Nanobody design against ribosomal RNA small subunit methyltransferase G

The target was ribosomal RNA small subunit methyltransferase G from Alphaproteobacteria.

Target sequence: MTKNEIIKLYDIKKDKVILIDRYLKHLKKNNTQINLVGRSTLFNAWDRHVSDSLQLTQFIKNKKSKIIDLGTGAGIPGIIISIMGYNNIVMVDSKKKKIEFVKSCLSLLPIKPTLINSRIEDMKKITADFIVARALSPLFKLINYSLFFANNNTTMVFLKGRSVNIEINEAKKKFFFNYNLYKTKTSGDGFVVKIKNIKRK

Starting nanobody, numbered sequentially along the chain: QVQLVESGGGLVQAGGSLRLSCAASGSISSDNIMGWYRQAPGKQRELVAAISSEGFTAYADSVKGRFTISRDNAKNTVYLQMNSLKPGDTAVYYCNLIDYLEDDSREYWGQGTQVTVSS

Co-folded model of the target and the binder:
């Protein structure tokens, strides 16, 4: 999908388009030194990084919901979600250089996510309404990490690729959970996995 | 930079067997999924079999009981034993790797190896 098609699909206002472009320009500049994302993905970053993050917001109707972005990396999806007006977001990564990059984005953007440089297992327990992640680990590991932040009302919303069905079947060997699969609207090969009611087997 | 090198394709009569192998060159993480996809002329690429680094396997219904996937983690190599081959198994077989890195997942494809099953 093109940038203009994505803007139309999600009805993105001009001021937010400007902010997203500013983030992407900063990402491109810094990726030459830090390897924040795959270089080939920068050619079509609206399609590869922005569109899937926007689709996640469709699962989070209340903009006041508490959101945790696990393994935020370059700030995807967390920065995009925050630009879209979701202000109660915590972005976690164990790598100091990743968190420093995200922090540098905040000087350019009118957003105030909470940034945590920590391993998940070292964090104070906090609960969330939504847990989001992209490409951090196999699904069974994402579910395991999510238990640290989940209560009975927590919804997990993960970006996954073509292996999603294999990963679901693998995770079902270790956990009980309910799930729904949604194809990504702007990418041909991706899925959003919505998960609730996790229990260890 | 990871590269996938397939081998073992060829021509075989129906009912015969082939063994495909795919070696991943370069450094890959401990969290990955290796597998085989196939594409027949005029059709979309479809899953054949996959195996996680922890040994969990998945198979397409059309190959269950005939094909066996295995891997050697020390060699970063995946194998597909294909028994009781049918003409409908004729396709280009592609090795696939999904490698879970700390800040991204990366997907790699081999160049493909032709499997032709004659009746």

All structures and binding outcomes described here were predicted by computation, and none was measured.

The first variant made the mutation F56L in the binder's CDR2, where the phenylalanine lay against target residues I166, N169, E170 and K173. It ranked far worse than the starting sequence and was dropped. No reliable complex was predicted, so the leucine's contacts were unknown. Those target residues belong to one helix, which a flat aromatic ring probably covered better than a smaller, branched side chain could.

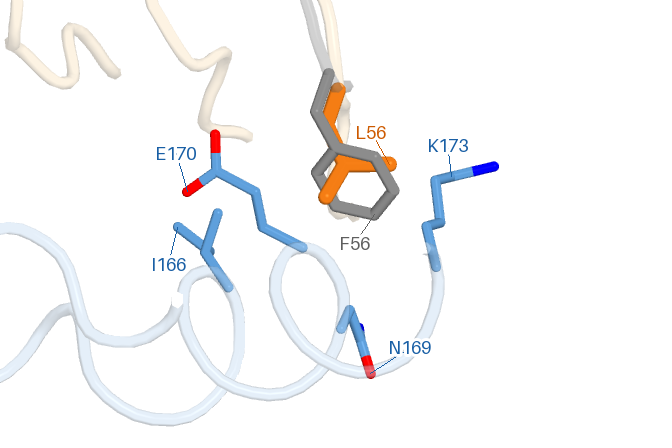
Binder mutation F56L, with the old side chain in gray, the new one in orange, and target residues I166, N169, E170 and K173 in blue. The close-ups each come from a single predicted structure, whose polar contacts are dashed; only those that persist from model to model count as bonds in the text.

E107D shortened a CDR3 glutamate that rested against target R162 and formed a salt bridge with it. Predicted affinity decreased sharply, and the parent sequence stayed as it was. The nanobody could not be placed on the target with confidence. Because aspartate keeps the negative charge, the result suggested that the reach of the side chain mattered.

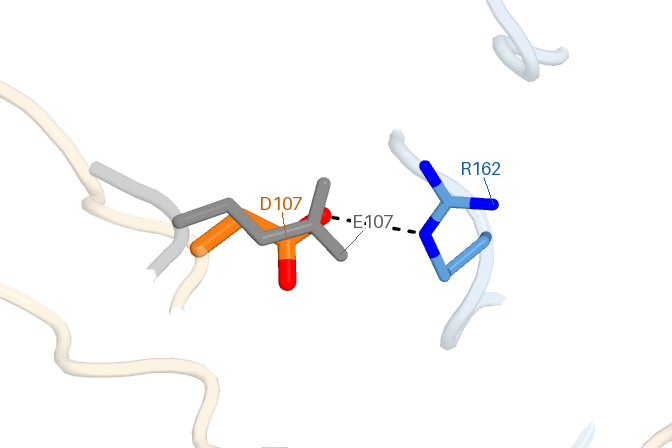
Binder mutation E107D with target R162.

F56W put a larger aromatic in place of the phenylalanine that covered target I166, N169, E170 and K173. This variant was predicted to bind far worse and was set aside. It gave no dependable structure to inspect, but aromatic character alone was evidently insufficient, and the indole may have been too bulky for this stretch of helix.

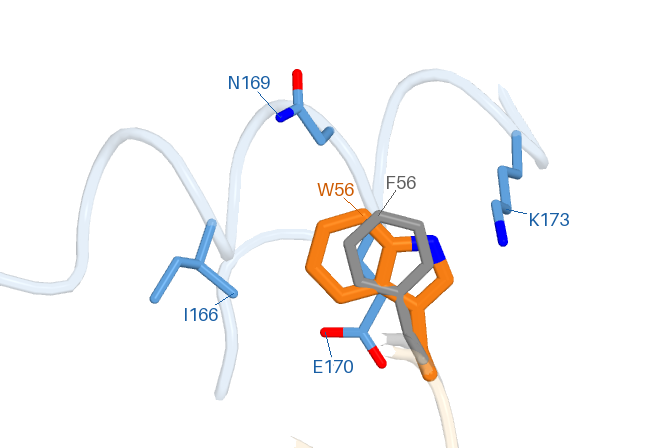
Binder mutation F56W with target I166, N169, E170 and K173.

R106Y replaced a CDR3 arginine that had no consistent contact with the target. The variant ranked better and became the parent sequence. The tyrosine had no consistent partner either, but contacts shifted along the loop: binder D103 moved from target K98 to L136, and binder E102 lost its packing and salt bridge with target K95. These changes did not clearly explain the gain. Removing a positive charge may have suited a loop that faced several basic target residues.

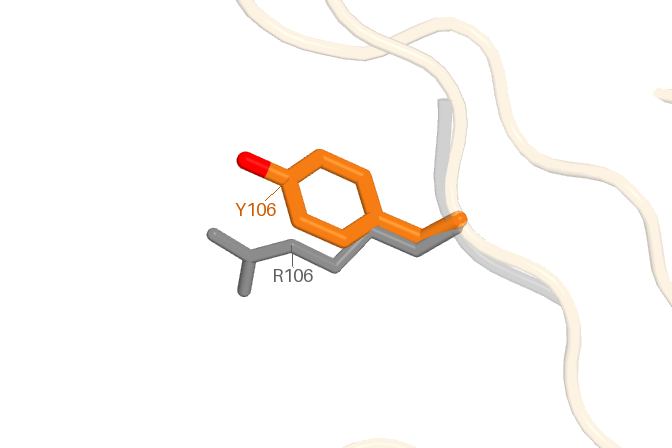
Binder mutation R106Y, with no target residue near enough to draw.

E54Y and T57A were made together in CDR2. Binder E54 had touched target F140 and formed a salt bridge with K174, but also sat near the like charge of E170, while binder T57 only grazed target I166. Predicted affinity increased, and both mutations were carried forward. Y54 lay against target F140 and hydrogen bonded to K141, A57 made no lasting contact, and binder I33 lost its packing against target I166. Relief of charge repulsion and a new aromatic pairing plausibly outweighed the lost salt bridge, although neither mutation was tested alone.

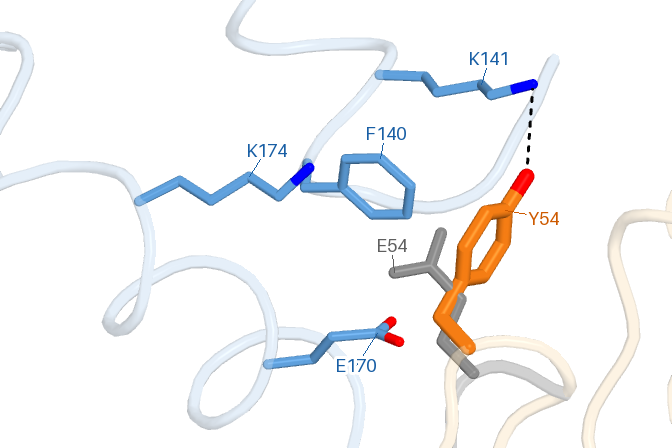
Binder mutation E54Y with target F140, K141, E170 and K174.

S52A removed the CDR2 hydroxyl that hydrogen bonded to target E170. The variant ranked far below the parent sequence and was discarded. Its binding mode was too uncertain to read contacts from. The likely cost was the hydrogen bond, since a carboxylate at an interface benefits from a donor and the alanine side chain offers none.

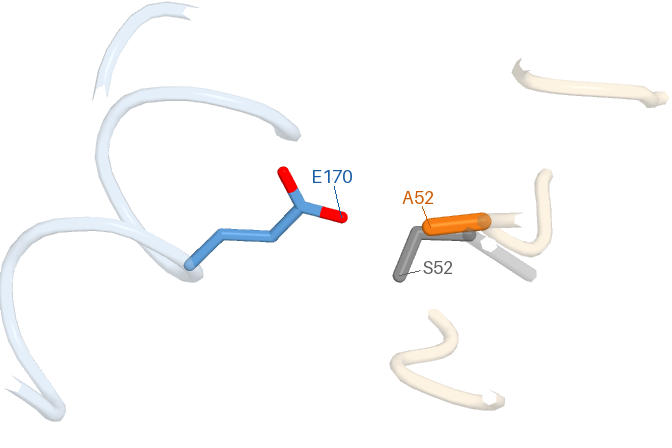
Binder mutation S52A with target E170.

In CDR3, Y100W replaced a tyrosine that sat against target S137, P138 and E167 and hydrogen bonded to K160 and E167. It was predicted to bind better and joined the parent sequence. The tryptophan kept the same packing partners and exchanged the tyrosine's hydrogen bonds for one to the backbone of target S137, while binder I33 lost its packing against target E167. The broader ring probably fitted well over the target loop around P138, with its NH able to engage the main chain.

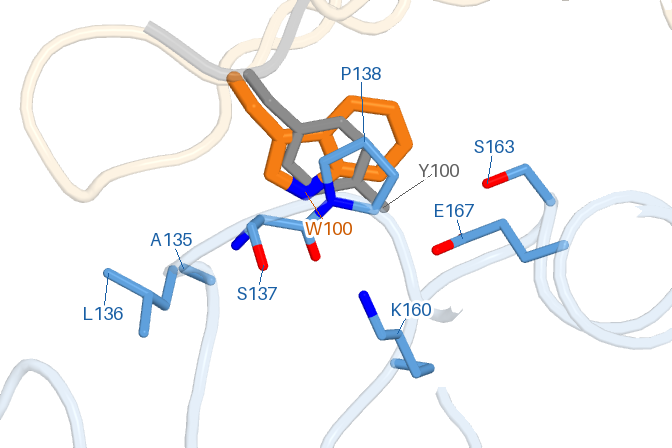
Binder mutation Y100W with target A135, L136, S137, P138, K160, S163 and E167.

S52A was then made in the parent sequence carrying W100, where the serine still hydrogen bonded to target E170. Predicted affinity again decreased greatly, and the serine was retained. This time the complex could be read, and the alanine only brushed E170. That supported the inference that this position needed its hydroxyl as well as its small size.

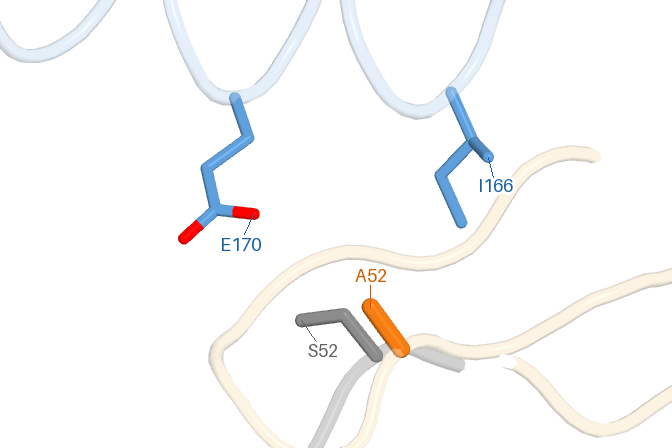
Binder mutation S52A with target I166 and E170.

L101G removed a CDR3 side chain that had no regular partner on the target. The variant ranked better, and the glycine was kept. G101 made no steady contact itself, but binder E102 regained its salt bridge with target K95, and binder D103 moved onto target N35, away from L136 and the like charge of D93. Binder framework residue L47 also met target I166. Glycine permits backbone angles that leucine disfavors, so it may have let the loop place its acidic residues more favorably.

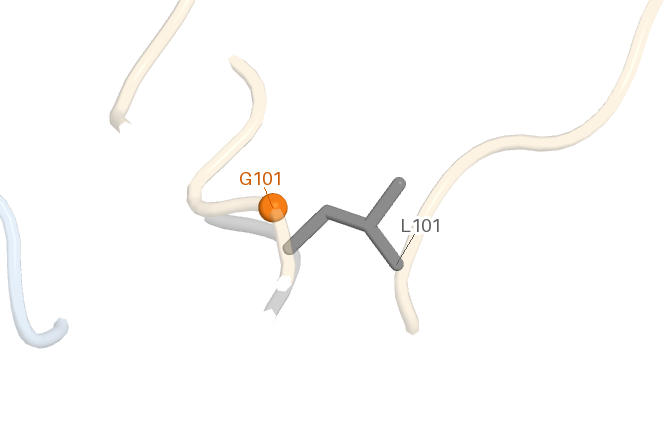
Binder mutation L101G, with no target residue close enough to show.

I33T put a smaller, polar residue in CDR1, where the isoleucine made only glancing contact with target S163, I166 and E167. The variant was predicted to bind far worse and was not kept. No trustworthy complex emerged, and such light contacts did not explain so large a loss. The isoleucine may have supported neighboring binder side chains or helped shield the interface from water.

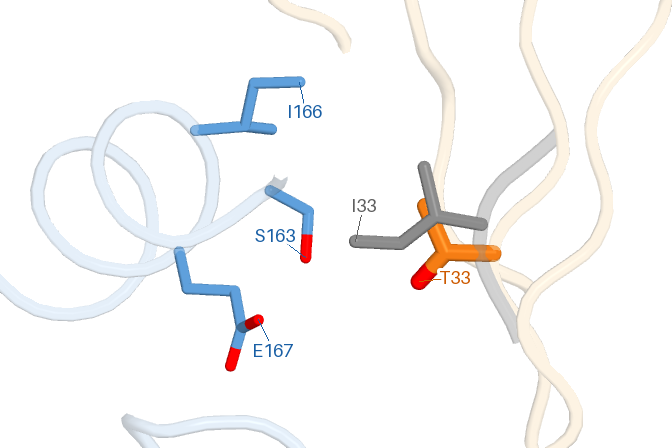
Binder mutation I33T with target S163, I166 and E167.

D103W and D104A removed adjacent acids from CDR3. D103 had touched target N35, while D104 lay against target V37, hydrogen bonded to the backbone of G38 and formed a salt bridge with R134. The pair ranked worse, so both aspartates stayed. W103 reached target I34 and K98, but A104 merely skimmed target A135. Contacts from binder L47 to target I166 and from binder W100 to target A135 also disappeared. Losing the polar bonds of D104 was a plausible cause, though the effects of the two mutations could not be separated.

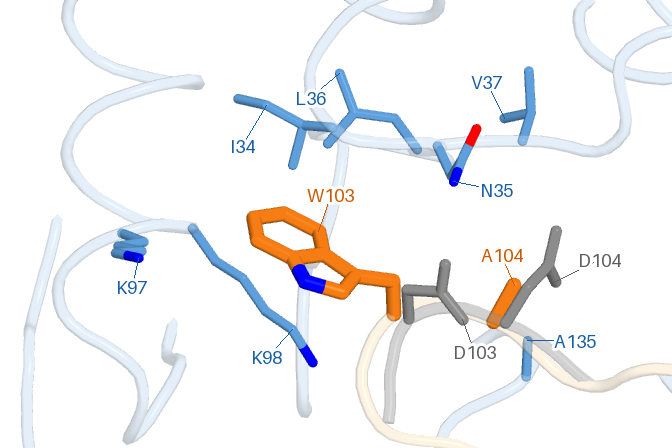
Binder mutations D103W and D104A with target I34, N35, L36, V37, K97, K98 and A135.

I98Q introduced an amide in place of the CDR3 isoleucine that rested on target S163. Predicted affinity was essentially unchanged, and the parent sequence kept isoleucine. The glutamine made only marginal contact with S163, which suggested that close hydrophobic packing here contributed little.

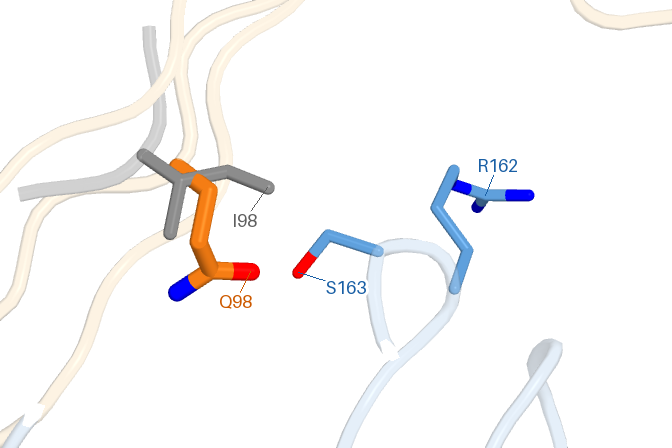
Binder mutation I98Q with target R162 and S163.

E107G removed the binder side chain that lay along target R162 and paired with its charge. This variant ranked far worse and was dropped. The glycine had no persistent contact, and although binder I98 now touched R162, other CDR3 interactions fell away. Binder W100 and D104 lost their hydrogen bonds to the target backbone at S137 and G38, respectively, and binder S105 left target A135. The glutamate therefore seemed to help position the whole loop, though the flexibility of glycine could also have contributed.

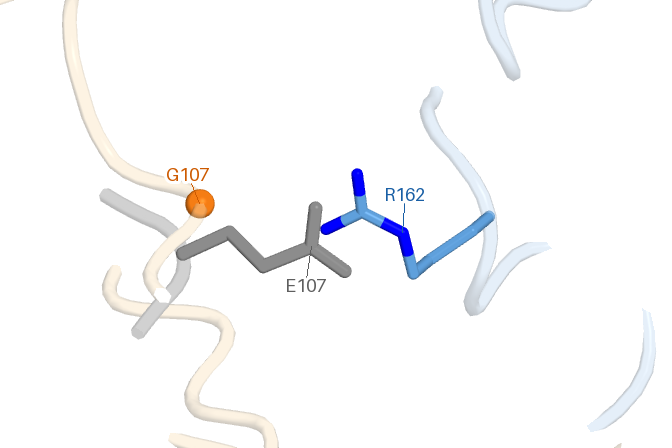
Binder mutation E107G with target R162.

I98V and E107R together trimmed the isoleucine that touched target S163 and reversed the charge of the glutamate paired with target R162. Predicted affinity decreased steeply, and neither mutation was adopted. The prediction did not settle on a credible complex. Repulsion between the arginines would fit the earlier losses at binder position 107, but a contribution from the valine could not be excluded.

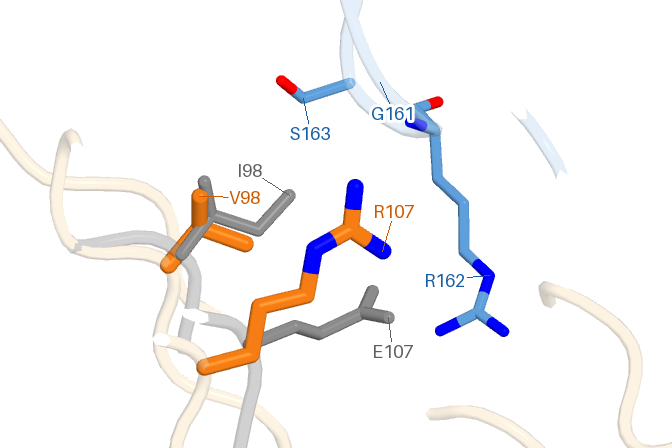
Binder mutations I98V and E107R with target G161, R162 and S163.

Y54V replaced the CDR2 tyrosine that lay against target F140 and hydrogen bonded to K141. It was predicted to bind worse, leaving the parent sequence unchanged. The valine made neither interaction and only just reached target E170. Being uncharged was apparently not enough at this position, and the tyrosine's ring and hydroxyl probably added something of their own.

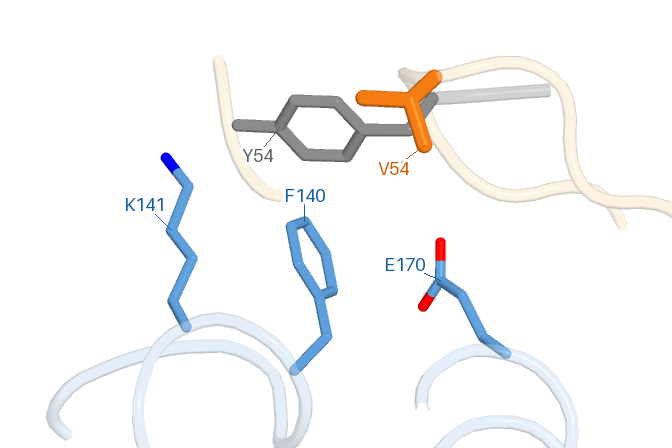
Binder mutation Y54V with target F140, K141 and E170.

F56Y added a hydroxyl to the binder ring that covered target I166, N169, E170 and K173. The variant ranked about level with the parent sequence, which kept phenylalanine. The tyrosine touched the same residues and gained no hydrogen bond. The shared six-membered ring appeared to do the work, with the hydroxyl simply tolerated.

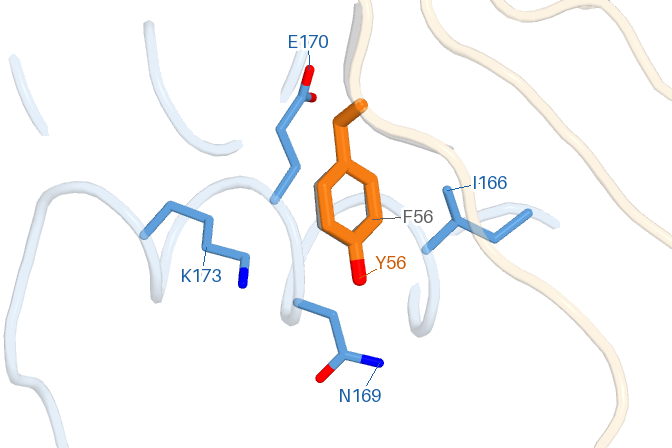
Binder mutation F56Y with target I166, N169, E170 and K173.

F56L was revisited in the current parent sequence, where the phenylalanine still sat on target I166, N169, E170 and K173. Predicted affinity decreased, and the mutation was left out. The leucine kept the other helix contacts but did not reach K173. Binder I33 replaced binder L47 against target I166, and binder Y54 gained contact with target E170 while losing its hydrogen bond to K141. The smaller side chain seemed to cover less of the helix and let its neighbors shift. The loss was milder than in the starting sequence, perhaps because the accumulated mutations held the complex together.

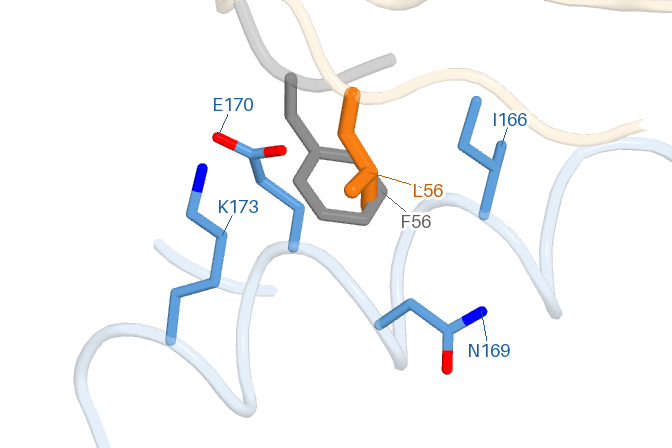
Binder mutation F56L with target I166, N169, E170 and K173.

S52A and F56S were combined, changing both the serine bonded to target E170 and the ring that lay on target I166, N169, E170 and K173. The variant ranked far worse and was discarded. A52 had no stable contact, while S56 hydrogen bonded to target E170 and K173, with a backbone hydrogen bond to E170 as well. Binder I33 again displaced L47 at target I166. Binder Y54 lost its bond to target K141 and touched P138 and E170, and binder D31 lost its packing against K141. The new polar bonds apparently could not replace the original hydroxyl and ring, consistent with the earlier single mutations at both positions.

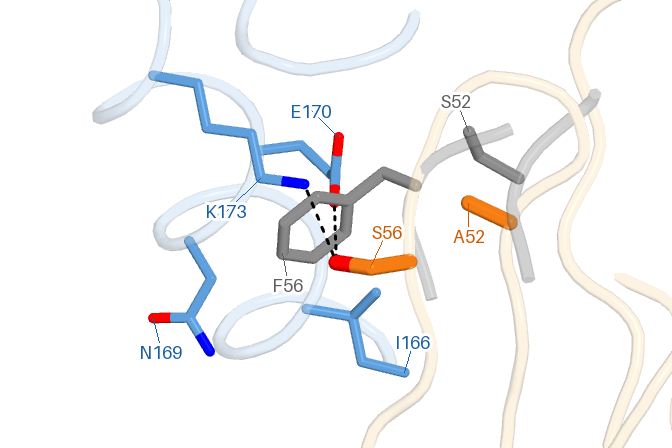
Binder mutations S52A and F56S with target I166, N169, E170 and K173.

The best design carried E54Y, T57A, Y100W, L101G and R106Y. It ranked far better than the starting nanobody, and its interface was predicted with confidence.

Final sequence: QVQLVESGGGLVQAGGSLRLSCAASGSISSDNIMGWYRQAPGKQRELVAAISSYGFAAYADSVKGRFTISRDNAKNTVYLQMNSLKPGDTAVYYCNLIDWGEDDSYEYWGQGTQVTVSS

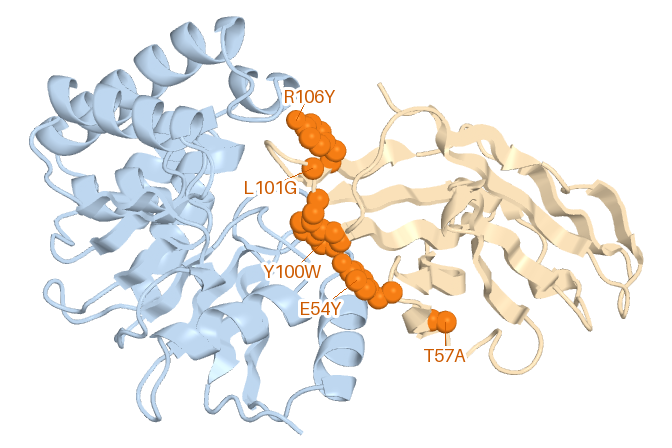
The whole final complex, with the target in pale blue, the binder in pale orange, and side chains that differ from the start as orange spheres.

Along the target helix from I166 to K173, the predictions favored a six-membered aromatic ring at binder position 56, either phenylalanine or tyrosine, and a serine at 52 to hydrogen bond with target E170. Nearby, they preferred tyrosine at binder position 54 against target F140 and K141, and tryptophan at 100 over the target loop from A135 to P138. Binder D31 also formed a salt bridge with target K141, but was never varied.

Toward the target's basic loop residues, the predictions favored an acidic CDR3. The clearest need was a full-length glutamate at binder position 107 to pair with target R162, which binder framework residues Y37 and W109 also touched. Binder D104 and E102 paired with target R134 and K95, though neither was tested alone. Glycine at 101 and tyrosine at 106 were favored despite having no steady contact when introduced, and Y106 touched target G38 in the final complex. Binder position 98 tolerated glutamine.

The predictions argued against shortening or removing the acid at binder position 107, removing the hydroxyl at 52, and placing leucine or tryptophan at 56, valine at 54 or threonine at 33. They also disfavored the combinations that reversed the charge at 107, stripped the ring from 56, or replaced both aspartates at 103 and 104.